# A minibinder against a HEAT repeat protein

The target is a HEAT repeat protein from Planctomycetota, possibly a single domain of it.

Target sequence: MTVDQLVKELLSDEPTRRLTAADDLSRRGPEALPATAALVQACSDPALRDLCVGALEELGPPPTDQLPQLAELAKVKQLDVAYWAATLLGRAGSAAAAYAGVLEDLAGDASTPEAVRNRAAWALRKVRSN

Starting binder sequence: SLEEVARELSREELLAFLRGFREVRKAMRNGGEEAARRALEEVSRRVSPRVAEKIREFFEAALRGVPFDRFLFQALLEELE

The two are predicted to dock like this:
């Protein structure tokens, strides 16, 4: 099954298909890069979270065409989703400079959990760095 | 706790701990407790006895269901790597 097909399975409405896709993606290492935003989104599901985080740990900078989606995911009111979206924006470095405002808002909002605020601050430094 | 480990270990030791425990966590995730124990043995041969002891402590705590600060863990890896 291709990574593109696994992304569709990861986002399906069938729990067993989601779990199987997350497991497969978690074993692919850097090959799973096209699934970046989908993996971040899937972190909202506790049953998938450990597998999705495992996959994300092995990825590098996200695909540039996924940065707008990652910026929206950073605003989601789920701790792991927001944390990992901020992490991936930071991994993108200056390519994500357009999203510095999203990161500033997260880092400065007292209602945002501390882990997300700190990650957003880190990411802000990365996107402004050359 | 992870905060205590981060204060106690040198930079080099801390990085070895973080990388080693990441290997054990990956093995647990993909192959269960038996795979994790094999990974722990392998990592323990590559790091100092002090670092190996800390990795074992966290692994054993995880088996008992004791949570650790997963966000601090990732933040330290991103900072030091």
């Amino acid at each position: 099954m291709t990574v593109d097909q696994l992304v569709k399975e990861l986002l399906s409405d069938e729990p067993t298909r989601r779990l199987t896709a997350a497991d497969d993606l978690s074993r692919r290492g850097p090959e799973a890069l096209p699934a970046t935003a989908a993996l971040v989104q899937a972190c909202s599901d506790p049953a998938l979270r450990d597998l999705c985080v495992g996959a994300l740990e092995e990825l590098g900078p996200p695909p540039t065409d996924q940065l707008p989606q990652l910026a929206e995911l950073a605003k989601v009111k789920q701790l792991d989703v927001a944390y990992w979206a901020a992490t991936l924006l930071g991994r993108a470095g200056s390519a994500a400079a357009a999203y510095a405002g999203v990161l500033e808002d997260l880092a400065g909002d007292a209602s945002t959990p501390e882990a997300v605020r700190n990650r957003a601050a880190w990411a802000l430094r990365k996107v402004r760095s050359n | 706790s992870l905060e205590e480990v981060a204060r106690e270990l040198s930079r080099e030791e801390l990085l070895a701990f973080l990388r080693g425990f990441r290997e054990v966590r990956k093995a647990m995730r993909n192959g269960g407790e038996e795979a994790a124990r094999r990974a722990l043995e392998e990592v323990s041969r590559r790091v100092s006895p002090r670092v190996a002891e800390k990795i074992r402590e966290f692994f054993e705590a995880a088996l008992r269901g004791v949570p650790f600060d997963r966000f601090l863990f990732q933040a330290l890896l991103e900072e030091l790597e």

All structures and binding outcomes here are computational predictions, and none has been measured.

## Helices 2 and 5 of the binder

For the A75→I variant, the predicted strength of binding shrinks sharply. In the starting design, A75 sits in helix 5 of the binder and makes a backbone hydrogen bond to the target's Y83. With isoleucine there, the binder has no reliable placement on the target. A bulky, branched, nonpolar side chain may fit poorly so close to the tyrosine. The starting design remains the running best.

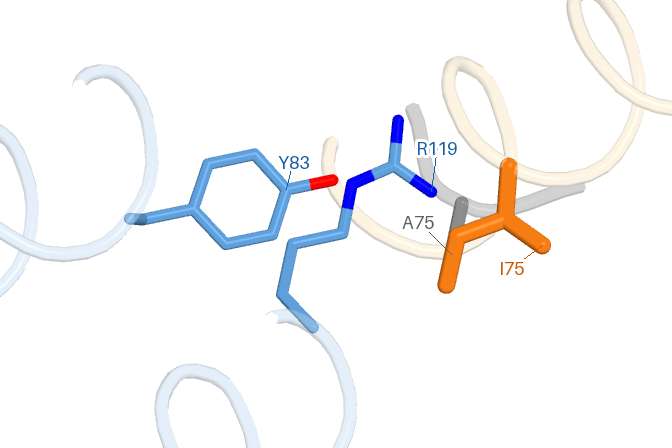
A75→I beside target Y83 and R119, with the old side chain in gray, the new one in orange and target residues in blue. Dashes in these pictures mark polar contacts in a single prediction; only those that persist from model to model count as bonds in the text.

The interface with the target after R22→M is predicted to be less stable. R22, in binder helix 2, only grazes the target's E57. Methionine lies more closely against that glutamate, and binder E78 gains a salt bridge to target R119, so the contacts alone do not explain the decline. Perhaps a positive charge near E57 is useful even at a distance. The change is dropped.

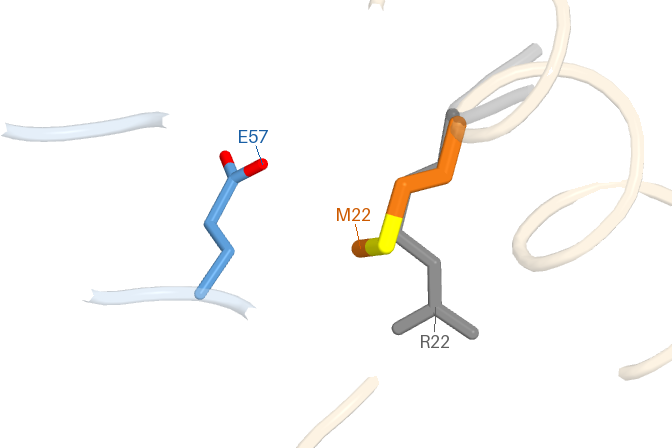
R22→M with target E57.

When Q74→R is modeled, the complex with the target is strongly destabilized. Q74, in binder helix 5, rests against the target's aromatic pair, Y83 and W84. Arginine can stack on aromatic rings, but this variant yields no dependable complex. Its long, positively charged side chain may be hard to accommodate here, and glutamine stays.

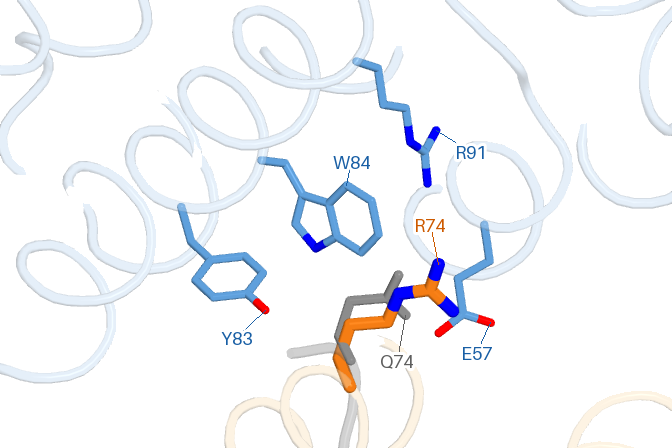
Q74→R among target E57, Y83, W84 and R91.

For the K26→L variant, the expected strength of binding falls steeply. The binder's K26 lies along the target's E58 and forms a salt bridge with it. Leucine offers a nonpolar surface but cannot pair with a carboxylate, and the binder's position becomes uncertain. The charge pair is probably what matters, so the lysine is retained.

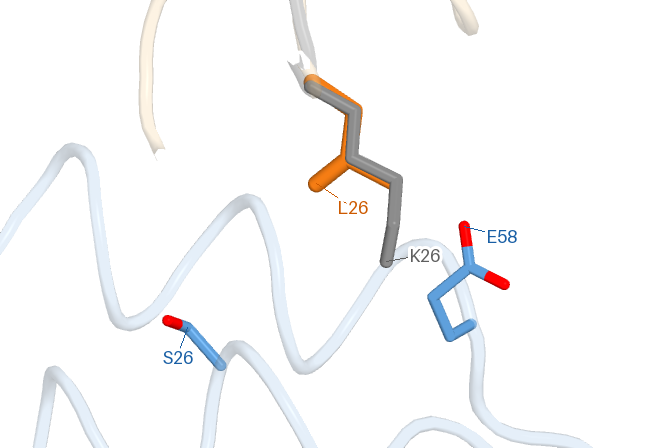
K26→L near target S26 and E58.

The modeled interface after R25→N and E78→I together is far less stable. In the running best, binder R25 forms a salt bridge with target E57, while binder E78 forms one with target R91 and leans on R119 and W122. The variant removes a charged partner from each helix, and no trustworthy arrangement emerges. Either change, or both, could be responsible, and neither is kept.

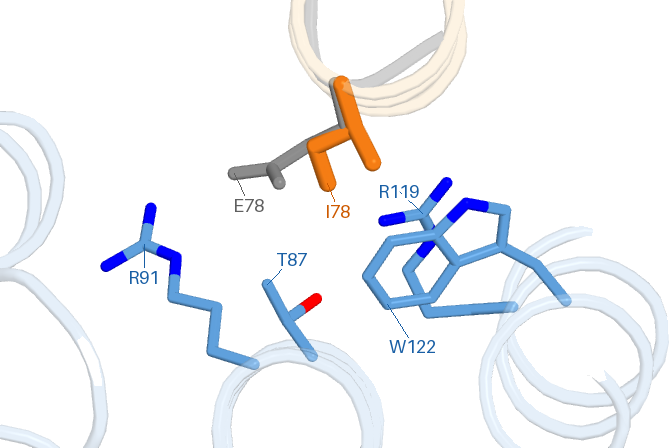
E78→I with target T87, R91, R119 and W122, the variant laid onto the earlier design's pose.

When N30→D is modeled, the complex is destabilized. N30, in binder helix 2, touches the target's R27 and makes a backbone hydrogen bond with it. An aspartate might seem a natural partner for arginine, yet no salt bridge forms between them. Only the hydrogen bond survives, while binder E78 picks up a salt bridge to target R119. Burying part of a charge without pairing it may be costly. The starting design is still the running best.

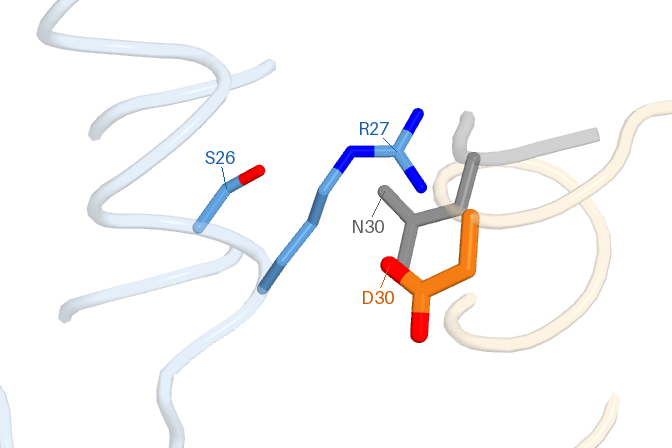
N30→D beside target S26 and R27.

For the Q74→M variant, the predicted strength of binding persists. Methionine keeps glutamine's contact with target W84 but trades Y83 for E57. Elsewhere, salt bridges appear between binder R29 and target E58 and between binder E78 and target R119, without any net benefit. The position evidently accepts a long, flexible side chain when it is neutral, which points to charge or extra bulk as the trouble with arginine. The change is not adopted.

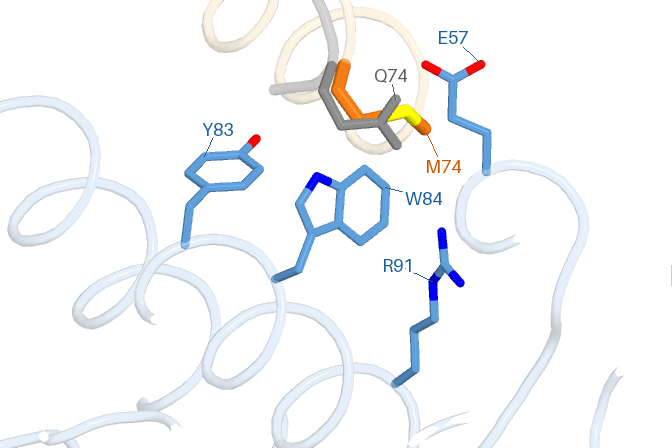
Q74→M among target E57, Y83, W84 and R91.

## The target surface around Y83

The interface after N30→D and F71→T together is predicted to be much less stable. Besides altering the contact with target R27, this variant removes a phenylalanine in binder helix 5 that nestles among target L79, Y83 and A115 and has a backbone hydrogen bond to Y83. The binder can no longer be placed with confidence. N30→D alone was milder, which suggests that losing the ring adds to the damage. Both changes are discarded.

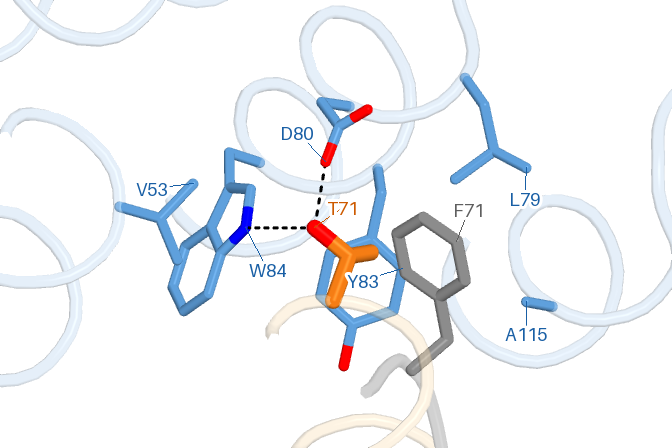
F71→T with target V53, L79, D80, Y83, W84 and A115.

When F71→S is modeled, the complex is severely destabilized. This time position 71 changes alone, and again no convincing complex forms. Serine still has the backbone atoms for a hydrogen bond to target Y83, but its small polar side chain cannot cover the nonpolar patch made by L79, Y83 and A115. The phenylalanine ring looks like an anchor, and it stays.

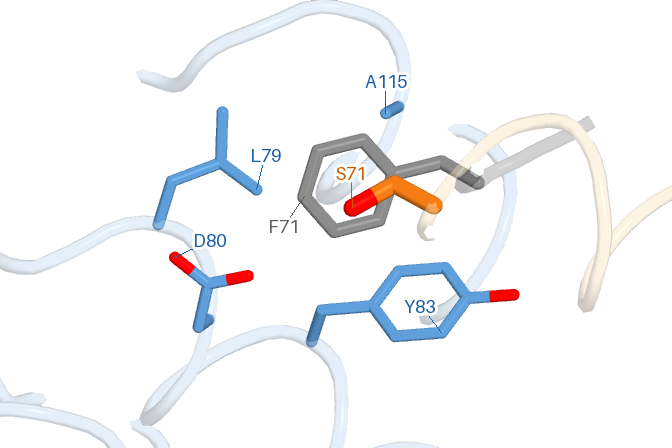
F71→S facing target L79, D80, Y83 and A115.

For the A75→D variant, the computed strength of binding grows. Aspartate keeps alanine's backbone hydrogen bond to target Y83, adds a further hydrogen bond to that tyrosine and forms a salt bridge with target R119. On the other helix, binder N30 gains a hydrogen bond to target S26. Set beside the isoleucine result, this suggests that the site rewards a short side chain able to satisfy its polar neighbors. This variant becomes the running best.

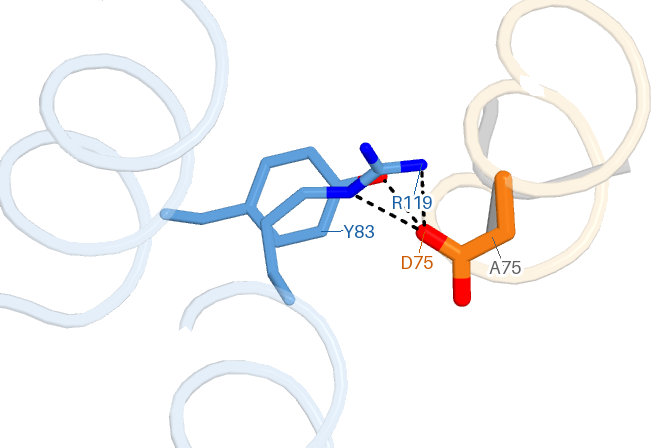
A75→D with target Y83 and R119.

The interface after Q74→P and E78→T together is predicted to be more stable. Proline rests against target Y83 and W84, as glutamine did. Threonine gives up glutamate's salt bridge to target R91 and its contact with T87, but hydrogen bonds to R119 and stays against W122. Binder F71 now also reaches target D80. In exchange, binder K26 lies less closely along target E58, N30 loses its bond to target S26, and D75 loses its backbone bond to target Y83.

Proline is usually awkward inside a helix but well tolerated in the first turn, and position 74 lies near the start of helix 5. The shorter side chains may let this helix sit more snugly, although the gain cannot be assigned to either change. Both join D75 in the new running best.

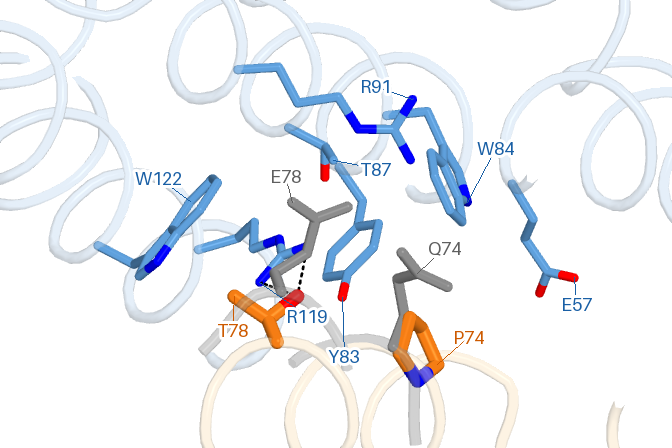
Q74→P and E78→T among target E57, Y83, W84, T87, R91, R119 and W122.

When P74→A and D75→A are modeled together, the complex is greatly destabilized. Alanine at 74 still meets target Y83 but no longer reaches W84. Alanine at 75 only brushes Y83 and R119, losing the hydrogen bond and the salt bridge. Binder T78 settles closer against target R119, which does not compensate. The loss fits the earlier benefit of D75, though the missing tryptophan contact may contribute too. The running best keeps P74 and D75.

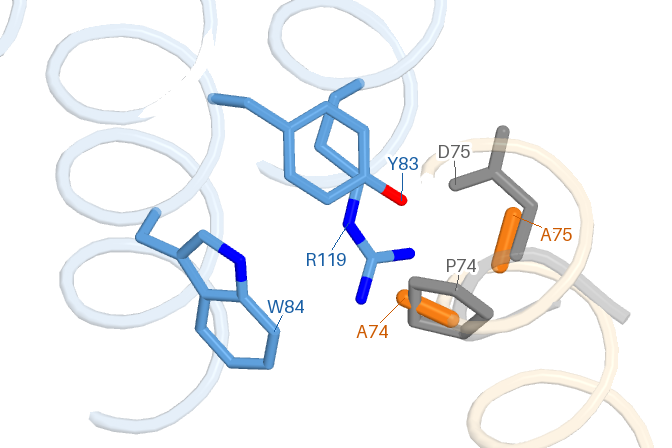
P74→A and D75→A beside target Y83, W84 and R119.

For the F71→A variant, the predicted strength of binding drops drastically. In the running best, F71 contacts target L79, D80, Y83 and A115, and without it the binder finds no well-defined position. Alanine is nonpolar and favors helices, so serine's polarity was probably not the whole problem. The patch seems to need a large side chain to fill it, even with the revised contacts nearby. F71 is retained.

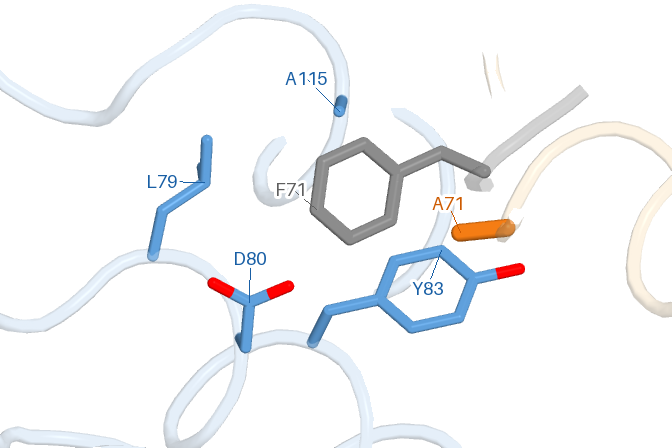
F71→A with target L79, D80, Y83 and A115, the variant laid onto the earlier design's pose.

## The binder's loop and flanking helices

The modeled interface after R70→W is far less stable. R70 sits in the binder loop just before helix 5, forming a salt bridge with target D80 while lying close to the like charge of target R49. Tryptophan would remove that repulsion, but it also removes the salt bridge and adds a rigid, bulky ring. The resulting model cannot be trusted for contacts. The pairing with D80 may well outweigh the repulsion, and arginine stays.

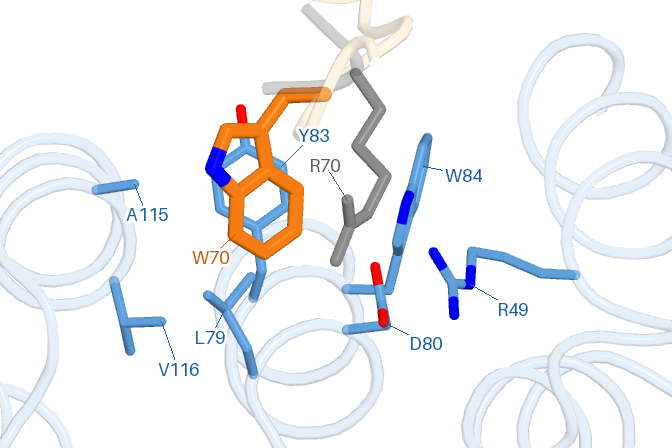
R70→W among target R49, L79, D80, Y83, W84, A115 and V116.

When N30→Q is modeled, the complex is stabilized. Glutamine preserves the backbone hydrogen bond to target R27, loses asparagine's close packing against it and makes no new contact, so the contacts do not account for the gain. Aspartate lost the same packing and fared worse, which hints that a neutral side chain is preferable here. Glutamine also suits a helix better than either shorter residue. Q30 is carried into the running best.

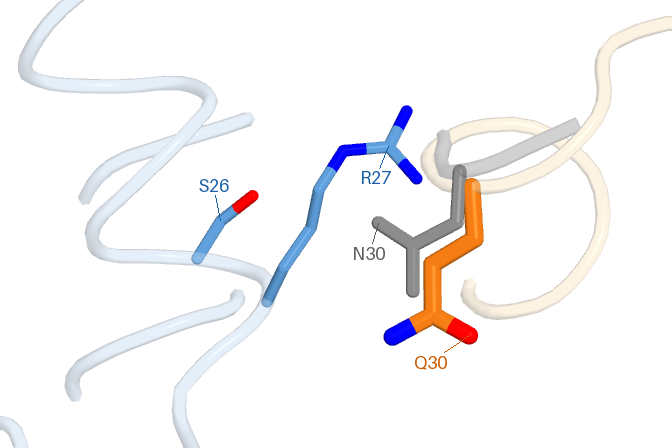
N30→Q beside target S26 and R27.

For the R22→V variant, the expected strength of binding shrinks dramatically. The binder's R22 makes only glancing contact with target E57, yet valine leaves the complex without a reliable geometry. So slight a contact does not explain so large an effect. Like methionine, valine removes the positive charge, and its branched side chain is also less comfortable in a helix, which might explain the greater loss. R22 is kept.

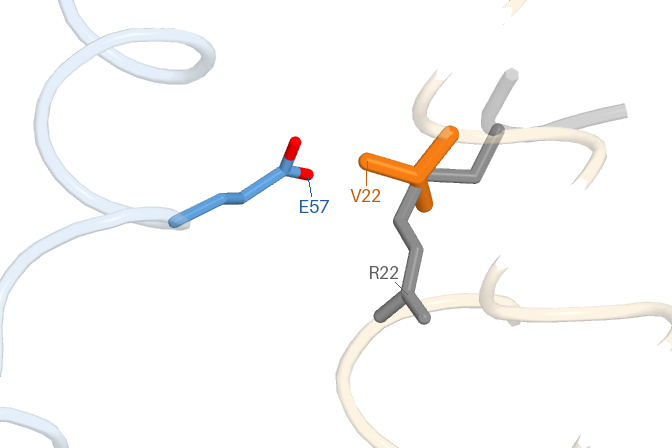
R22→V with target E57.

The interface after P74→N is predicted to be about as stable as before. Asparagine lies against target Y83 and W84, just as proline does, and adds a hydrogen bond to Y83 that brings no clear advantage. Proline's rigid ring therefore appears dispensable, provided another neutral side chain covers the aromatic pair. The running best keeps P74.

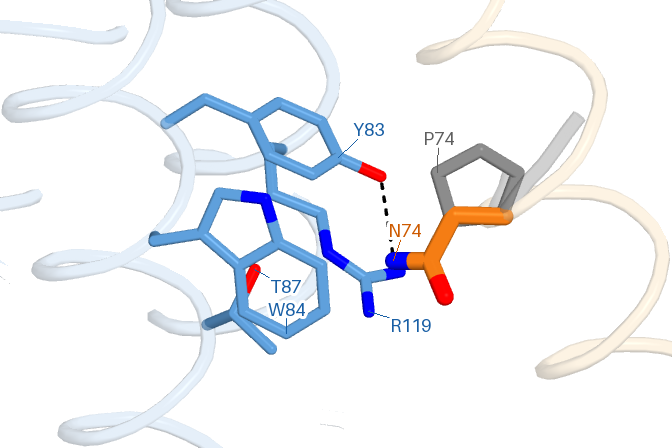
P74→N among target Y83, W84, T87 and R119.

## The whole interface

The best design overall carries N30→Q, Q74→P, A75→D and E78→T. It is predicted to bind far better than the starting design, and its interface is modeled with confidence.

Final binder sequence: SLEEVARELSREELLAFLRGFREVRKAMRQGGEEAARRALEEVSRRVSPRVAEKIREFFEAALRGVPFDRFLFPDLLTELE

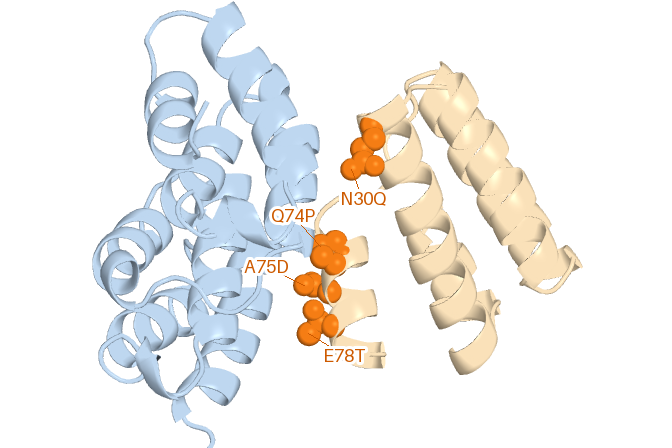
The final complex, with the target in pale blue, the binder in pale orange and the side chains that differ from the start as orange spheres.

## What this target wants from a binder

The predictions favor a binder that gathers helix 5 around the target's Y83. Binder position 71 wants a large nonpolar side chain, here phenylalanine, against target L79, Y83 and A115. Position 75 favors aspartate, which engages both Y83 and R119. Position 74 accepts several neutral residues, and all those tolerated touch target W84. Threonine at 78 bonds to target R119 and rests on W122, although its benefit is seen only together with proline at 74.

Around that core, the models favor positive charges facing the target's acidic residues: binder K26 with E58, R70 with D80 and, more tentatively, R22 near E57. On helix 2, binder R29 lies against target L51 and G54 but was never varied, and position 30 does best as glutamine beside target R27.

The predictions argue against small residues at 71, isoleucine at 75, arginine at 74, aspartate at 30, and nonpolar replacements for the basic residues at 22, 26 and 70. They also caution against judging a change by its new contacts alone, since added salt bridges and hydrogen bonds do not always improve the modeled interface.